A proline followed directly by a second proline is the most distinctive feature of this site on the plasmid maintenance system killer protein. Their rings offer a small, rigid, nonpolar surface beside a stretch of helix rich in charged side chains.

The target sequence is: MTKRDTKSIASFKCKKTEQIFNRNSVPKFQAIEKAALRKLDQISVSKDLNDLRTPPGNKLHPLSGDRKGQHAIKINDQWRVCFTWEDDQAHGVEIIDYH

The starting design, a minibinder of 80 residues, is: MKKKRYYYQQFKKQYFSFMRLIYELYENGFLEGVSAESGKKLIKSAAEILAKKFGVTMDSEDLQEDLKDFEEFYKELEKQ

The two are predicted to dock like this:
């Protein structure tokens, strides 16, 4: 009934990740800036968690240990975007070094 | 400034939705016998058409990554 034009990212855990999403340069992430933004944009337009299974190169997977309850998608071999998925939105979105 | 960012977001929204549809059609067997090359052509065409629609440019490295991911997906699908 009502068209939903809702942004699928509800919150960021870190300011630097938010700056990348807003197309600002972040020296720490300069080498992955373009790839990271691409993944953040994909999260922002997703309607449910399973949308992020595609493309398979995202390597969508649940996290464990200290990050239990979160999911991650791949930026490259070193970097991931992690988040909690609740109420059709991504929360606490953060770029992490995932080795 | 804001208008350019808006149109690029609309392009990405529709492009990613189209990619999801392509993957679903292959996974569910609706494109049985349709080659990986045909699927890559669909992705390329969607990128080109949508970029023109919204007046934006699709990054060629991003497109090549998407085509590579699709080809890897297709190879895994063939093993089933």
């Amino acid at each position: 009934m009502t068209k939903r034009d809702t942004k699928s990212i509800a919150s960021f855990k870190c300011k630097k990740t938010e700056q990348i999403f807003n197309r600002n340069s972040v020296p720490k992430f300069q080498a992955i800036e373009k790839a990271a933004l691409r993944k953040l944009d994909q999260i922002s337009v997703s309607k449910d968690l399973n949308d992020l299974r595609t493309p398979p190169g995202n390597k969508l997977h649940p996290l464990s240990g200290d990050r239990k309850g979160q999911h991650a998608i791949k930026i490259n071999d070193q970097w991931r975007v992690c988040f909690t998925w609740e109420d059709d939105q991504a929360h606490g979105v953060e770029i992490i070094d995932y080795h | 400034m804001k208008k350019k960012r808006y149109y690029y977001q609309q392009f990405k929204k529709q492009y990613f939705s189209f990619m999801r549809l392509i993957y679903e059609l292959y996974e569910n067997g609706f494109l049985e016998g349709v080659s990986a090359e045909s699927g890559k052509k669909l992705i390329k065409s969607a990128a080109e058409i949508l970029a023109k629609k919204f007046g934006v440019t699709m990054d060629s490295e991003d497109l090549q990554e998407d085509l590579k991911d699709f080809e890897e997906f297709y190879k895994e699908l063939e093993k089933q």

All structures and changes in binding described here come from computation, not measurement.

The binder starts with its first helix lying across target Arg23, Asp41, Val45 and Asp51 and reaching the proline pair, Pro55 and Pro56. Acidic residues in its third helix and the preceding loop meet target Lys34 and Arg38. Each mutant carries one substitution in the template, meaning the best design so far.

In the phenylalanine 73 to tryptophan mutant, the binder's predicted hold on the target is stronger. Both rings rest against target Pro56 from the third helix. Aromatic faces pair well with proline, and the larger indole may cover it better, although contacts also shift elsewhere, including a new salt bridge from binder Glu65 to target Arg38. This mutant becomes the template.

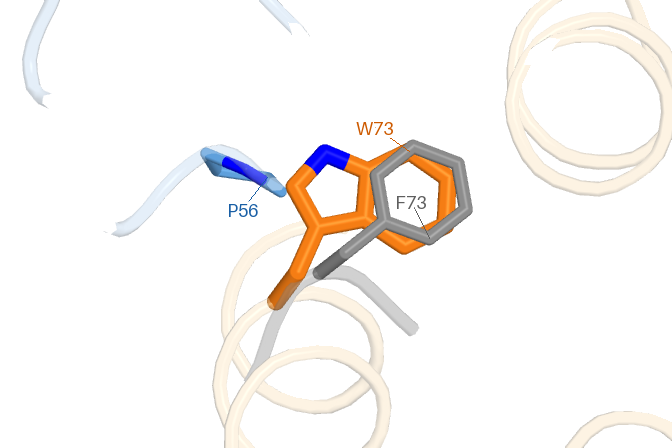
Phenylalanine 73 to tryptophan beside target Pro56, with the old side chain in gray, the new one in orange and target residues in blue. Here and below, any dashes link polar atoms that lie close in one sampled model; some don't hold up in repeat predictions, and the text doesn't count them.

Computed affinity following tyrosine 23 to phenylalanine turns out about the same. With or without its hydroxyl, this first-helix ring lies against target Thr54 and Pro56, which suggests that the ring supplies the useful contact. The template keeps tyrosine.

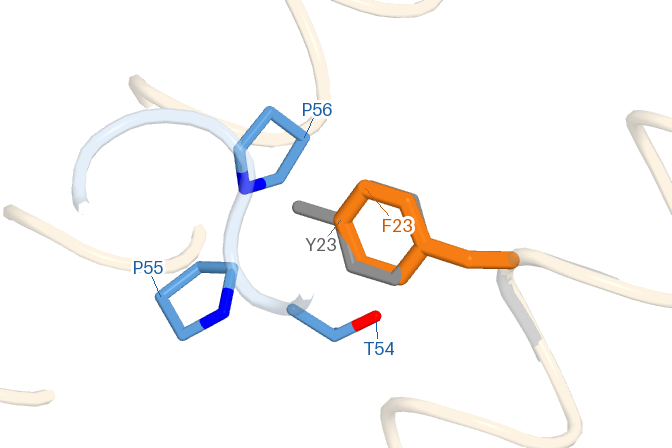
Tyrosine 23 to phenylalanine, with target Thr54, Pro55 and Pro56.

Once lysine 13 is changed to glycine, the binder is expected to grip about as tightly as the template does. The lysine, in the first helix, leans on target Val45, which glycine only grazes. That contact seems to contribute little, and the substitution is not kept.

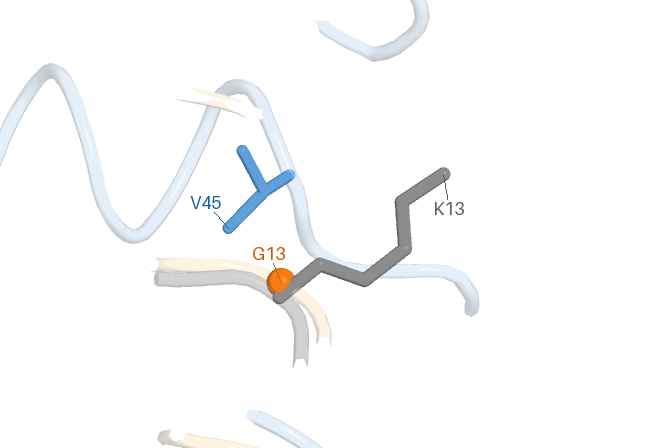
Lysine 13 to glycine, with target Val45.

Arginine 5 to tryptophan leaves the modelled hold essentially as it was. Near the start of the first helix, the arginine sits close to the like charge of target Arg23. Tryptophan removes that pairing and settles against target Phe21 and Arg23, but binder Lys12 now approaches Arg23, so one repulsion may simply replace another. Arg5 stays.

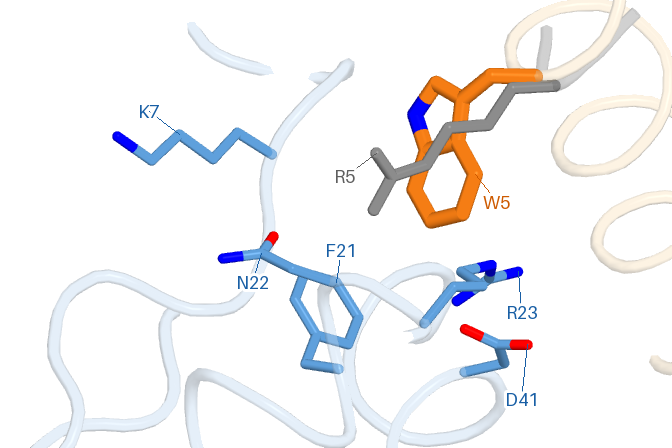
Arginine 5 to tryptophan, with target Lys7, Phe21, Asn22, Arg23 and Asp41.

For arginine 20 to leucine, the predicted verdict is an impaired binder. From the first helix, the arginine forms a salt bridge with target Asp51 and lies against both that residue and Thr54. The leucine mutant cannot be placed reliably on the target, so its contacts are unknown. Losing a long, positive partner for Asp51 is a plausible cause, and the template is retained.

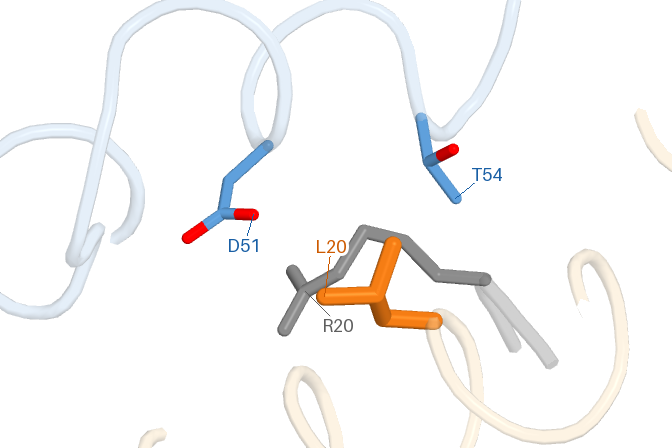
Arginine 20 to leucine, with target Asp51 and Thr54.

The aspartate 69 to asparagine mutant is classed as lowering predicted affinity. The aspartate, in the third helix, sits against target Pro55, whereas asparagine makes no lasting contact with the target. The salt bridge between binder Glu65 and target Arg38 also disappears. Since the two side chains are nearly the same size, charge or hydrogen bonding may matter here. Asp69 remains.

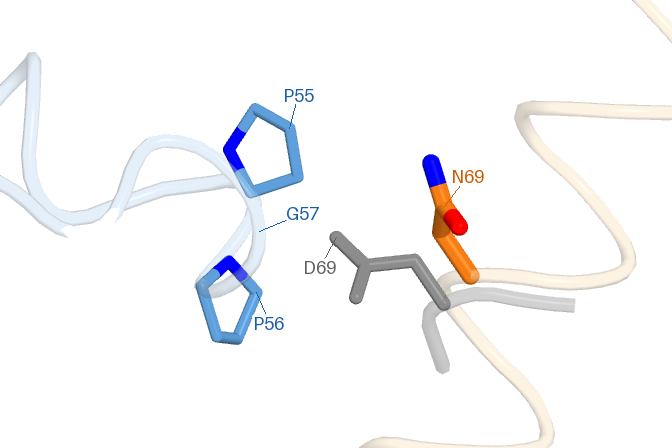
Aspartate 69 to asparagine, with target Pro55, Pro56 and Gly57.

In the aspartate 69 to alanine mutant, the computed hold is weaker. Alanine also loses touch with target Pro55, and its taste for helices does not compensate. Both replacements remove the carboxylate, which points to that group, although contact with an uncharged proline does not explain why it would matter. The template is unchanged.

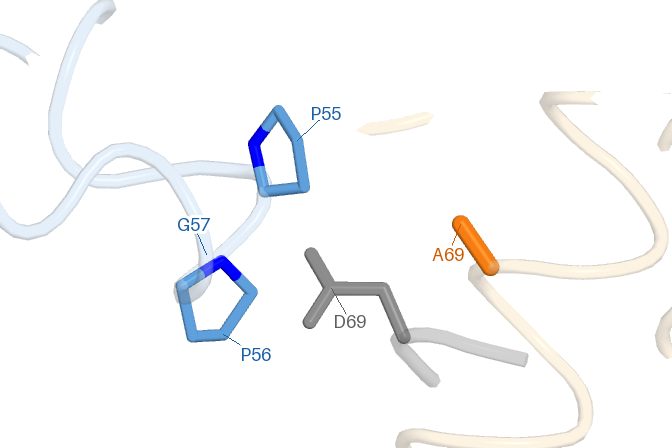
Aspartate 69 to alanine, with target Pro55, Pro56 and Gly57.

Predicted affinity following methionine 19 to phenylalanine turns out lower. The methionine, in the first helix, only brushes target Thr54 and Pro55, and with phenylalanine no dependable binding arrangement emerges. Perhaps a rigid ring cannot fit where a flexible chain does: a light contact need not mean spare room. Met19 is kept.

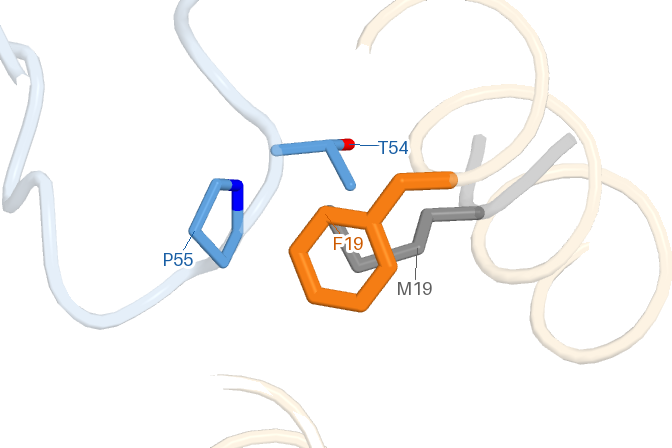
Methionine 19 to phenylalanine, with target Thr54 and Pro55.

Once glutamine 9 is changed to leucine, the binder is predicted to grip far more tightly than the template does. This first-helix glutamine hydrogen-bonds to target Asp41 in the starting design, but in the template it just rests on Val45. Leucine fits against both Asp41 and Val45, probably covering their carbon atoms without the cost of burying an amide. Salt bridges also appear from binder Lys13 to target Asp5 and from binder Arg20 to target Asp48. This mutant becomes the template, carrying Leu9 and Trp73.

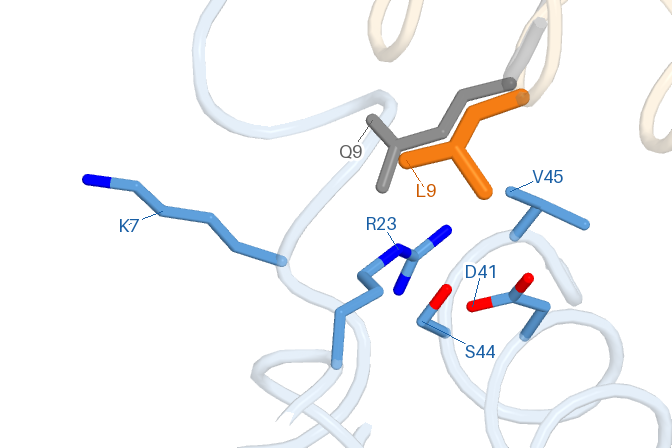
Glutamine 9 to leucine, with target Lys7, Arg23, Asp41, Ser44 and Val45.

Aspartate 69 to asparagine, made in this new template, leaves the predicted hold much looser. Contact with target Pro55 is again lost, this time along with the salt bridge from binder Lys13 to target Asp5. The preference for aspartate thus persists in a second background, and Asp69 stays.

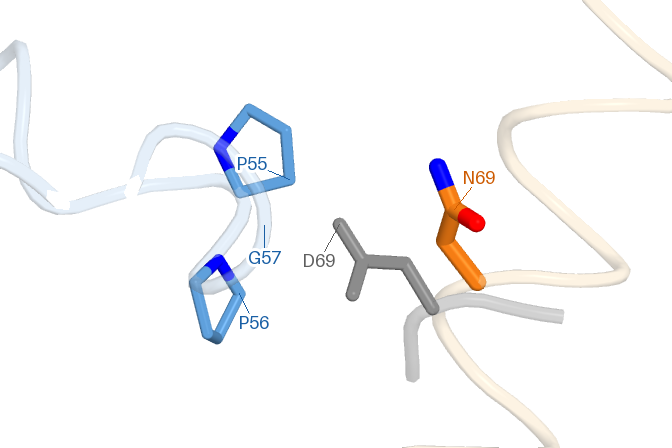
Aspartate 69 to asparagine, with target Pro55, Pro56 and Gly57.

For lysine 12 to leucine, the predicted verdict is an improved binder. The lysine, one helical turn from Leu9, lies against target Asp41 and forms a salt bridge with it. Leucine keeps the close contact and gives up the charge pairing. An exposed salt bridge can be worth little because water competes for both partners, and leucine may instead extend the nonpolar patch formed by binder Leu9 and Phe16. Leu12 joins the template.

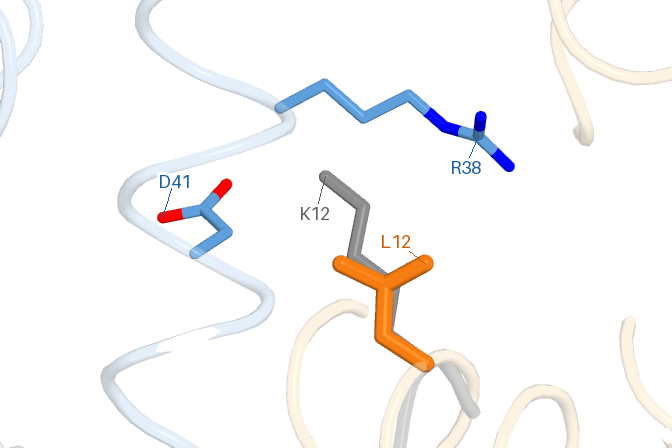
Lysine 12 to leucine, with target Arg38 and Asp41.

The tryptophan 73 to phenylalanine mutant is classed as preserving predicted affinity. Either ring contacts target Pro56. This reversal qualifies the earlier gain: with both leucines present, the larger ring has no clear advantage, and the contacts do not show why. The template keeps Trp73.

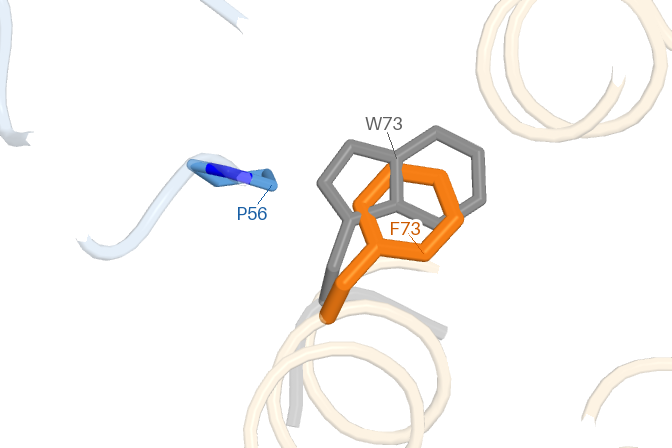
Tryptophan 73 to phenylalanine, with target Pro56.

In the tyrosine 6 to tryptophan mutant, the modelled hold is about unchanged. Neither side chain makes sustained contact with the target from this spot in the first helix, so the added ring surface presumably has nothing to cover. Tyr6 stays.

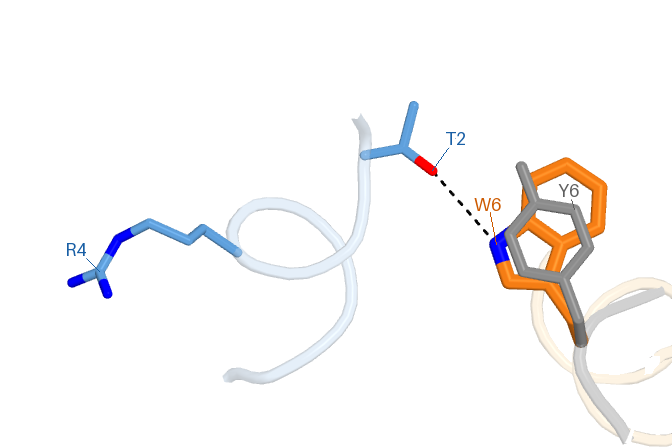
Tyrosine 6 to tryptophan, with target Thr2 and Arg4.

Computed affinity following leucine 12 to isoleucine turns out much the same. Leucine sits firmly on target Asp41, while isoleucine skims Asp41, Gln42 and Val45. Binder Arg20 also loses its contacts with target Asp48 and Asn50, at no evident net cost. Nonpolar character seems to matter more at position 12 than exact branching. Leu12 is retained.

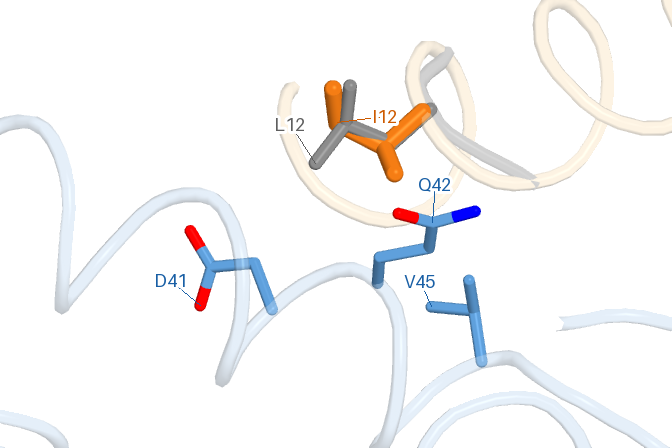
Leucine 12 to isoleucine, with target Asp41, Gln42 and Val45.

Once aspartate 66 is changed to tyrosine, the binder is expected to grip more loosely than the template does. The aspartate, in the third helix, forms a salt bridge with target Arg38. Tyrosine trades this for ring contact with Arg38 and Pro55, while binder Met19 comes away from target Thr54. In contrast to position 12, this charge pairing appears worth more than what replaces it, though the ring may also crowd its neighbors. Asp66 remains.

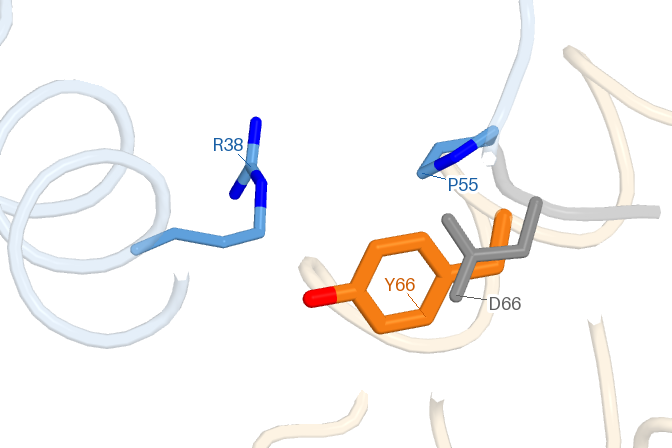
Aspartate 66 to tyrosine, with target Arg38 and Pro55.

Lysine 68 to alanine leaves the predicted hold about as it was. Neither residue engages the target steadily from this third-helix position. The neighboring binder Asp69 gains a hydrogen bond to the backbone of target Gly57, which brings no clear benefit but hints at a role for its carboxylate. The substitution is not kept.

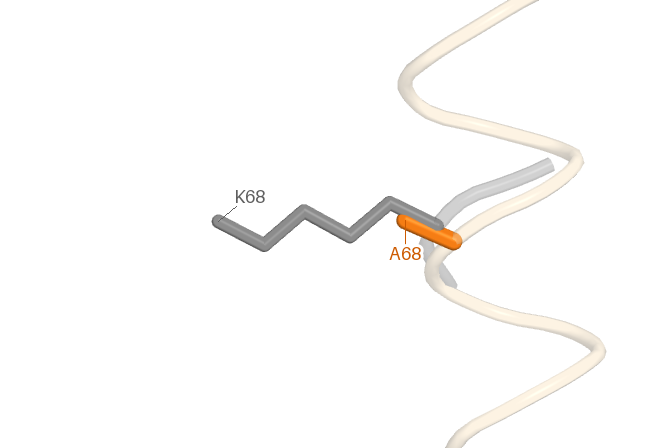
Lysine 68 to alanine, with no target residue near enough to be drawn.

The best design overall combines glutamine 9 to leucine, lysine 12 to leucine and phenylalanine 73 to tryptophan. It is predicted to bind far better than the starting design, and its interface is modelled with confidence.

Its sequence is: MKKKRYYYLQFLKQYFSFMRLIYELYENGFLEGVSAESGKKLIKSAAEILAKKFGVTMDSEDLQEDLKDFEEWYKELEKQ

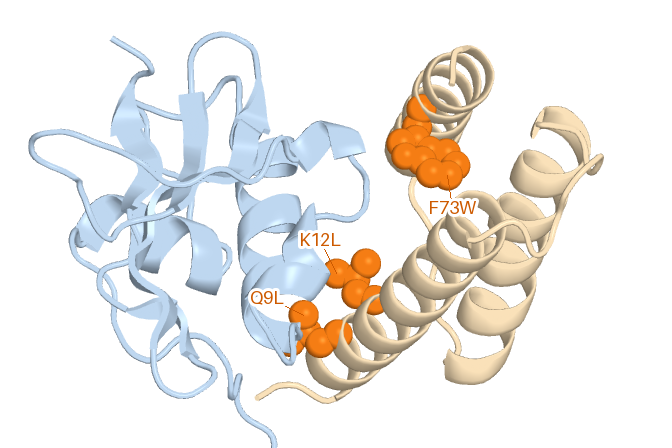
The final complex, with the target in pale blue, the binder in pale orange and the side chains that differ from the start as orange spheres.

For this target, the predictions favor a nonpolar patch over Asp41 and Val45, with leucine at binder position 9 and leucine or isoleucine at 12. Binder Phe16 continues the patch toward target Gln42 and Pro55, though it is untested by substitution. Around target Thr54 and the proline pair, they favor flexible methionine at binder position 19 and aromatic rings at 23 and 73, where the exact ring matters less.

The predictions also favor keeping particular charges: binder Arg20 facing target Asp48 and Asp51, Asp66 facing target Arg38, and Asp69 beside target Pro55. Binder Asp59, Glu61 and Asp62 add untested salt bridges to target Lys34 and Arg38. Binder positions 5, 6, 13 and 68 tolerate the substitutions tried without gaining from them. What the predictions suggest avoiding is a bulky ring at 19 or 66, leucine in place of Arg20, and the loss of the carboxylate at 69.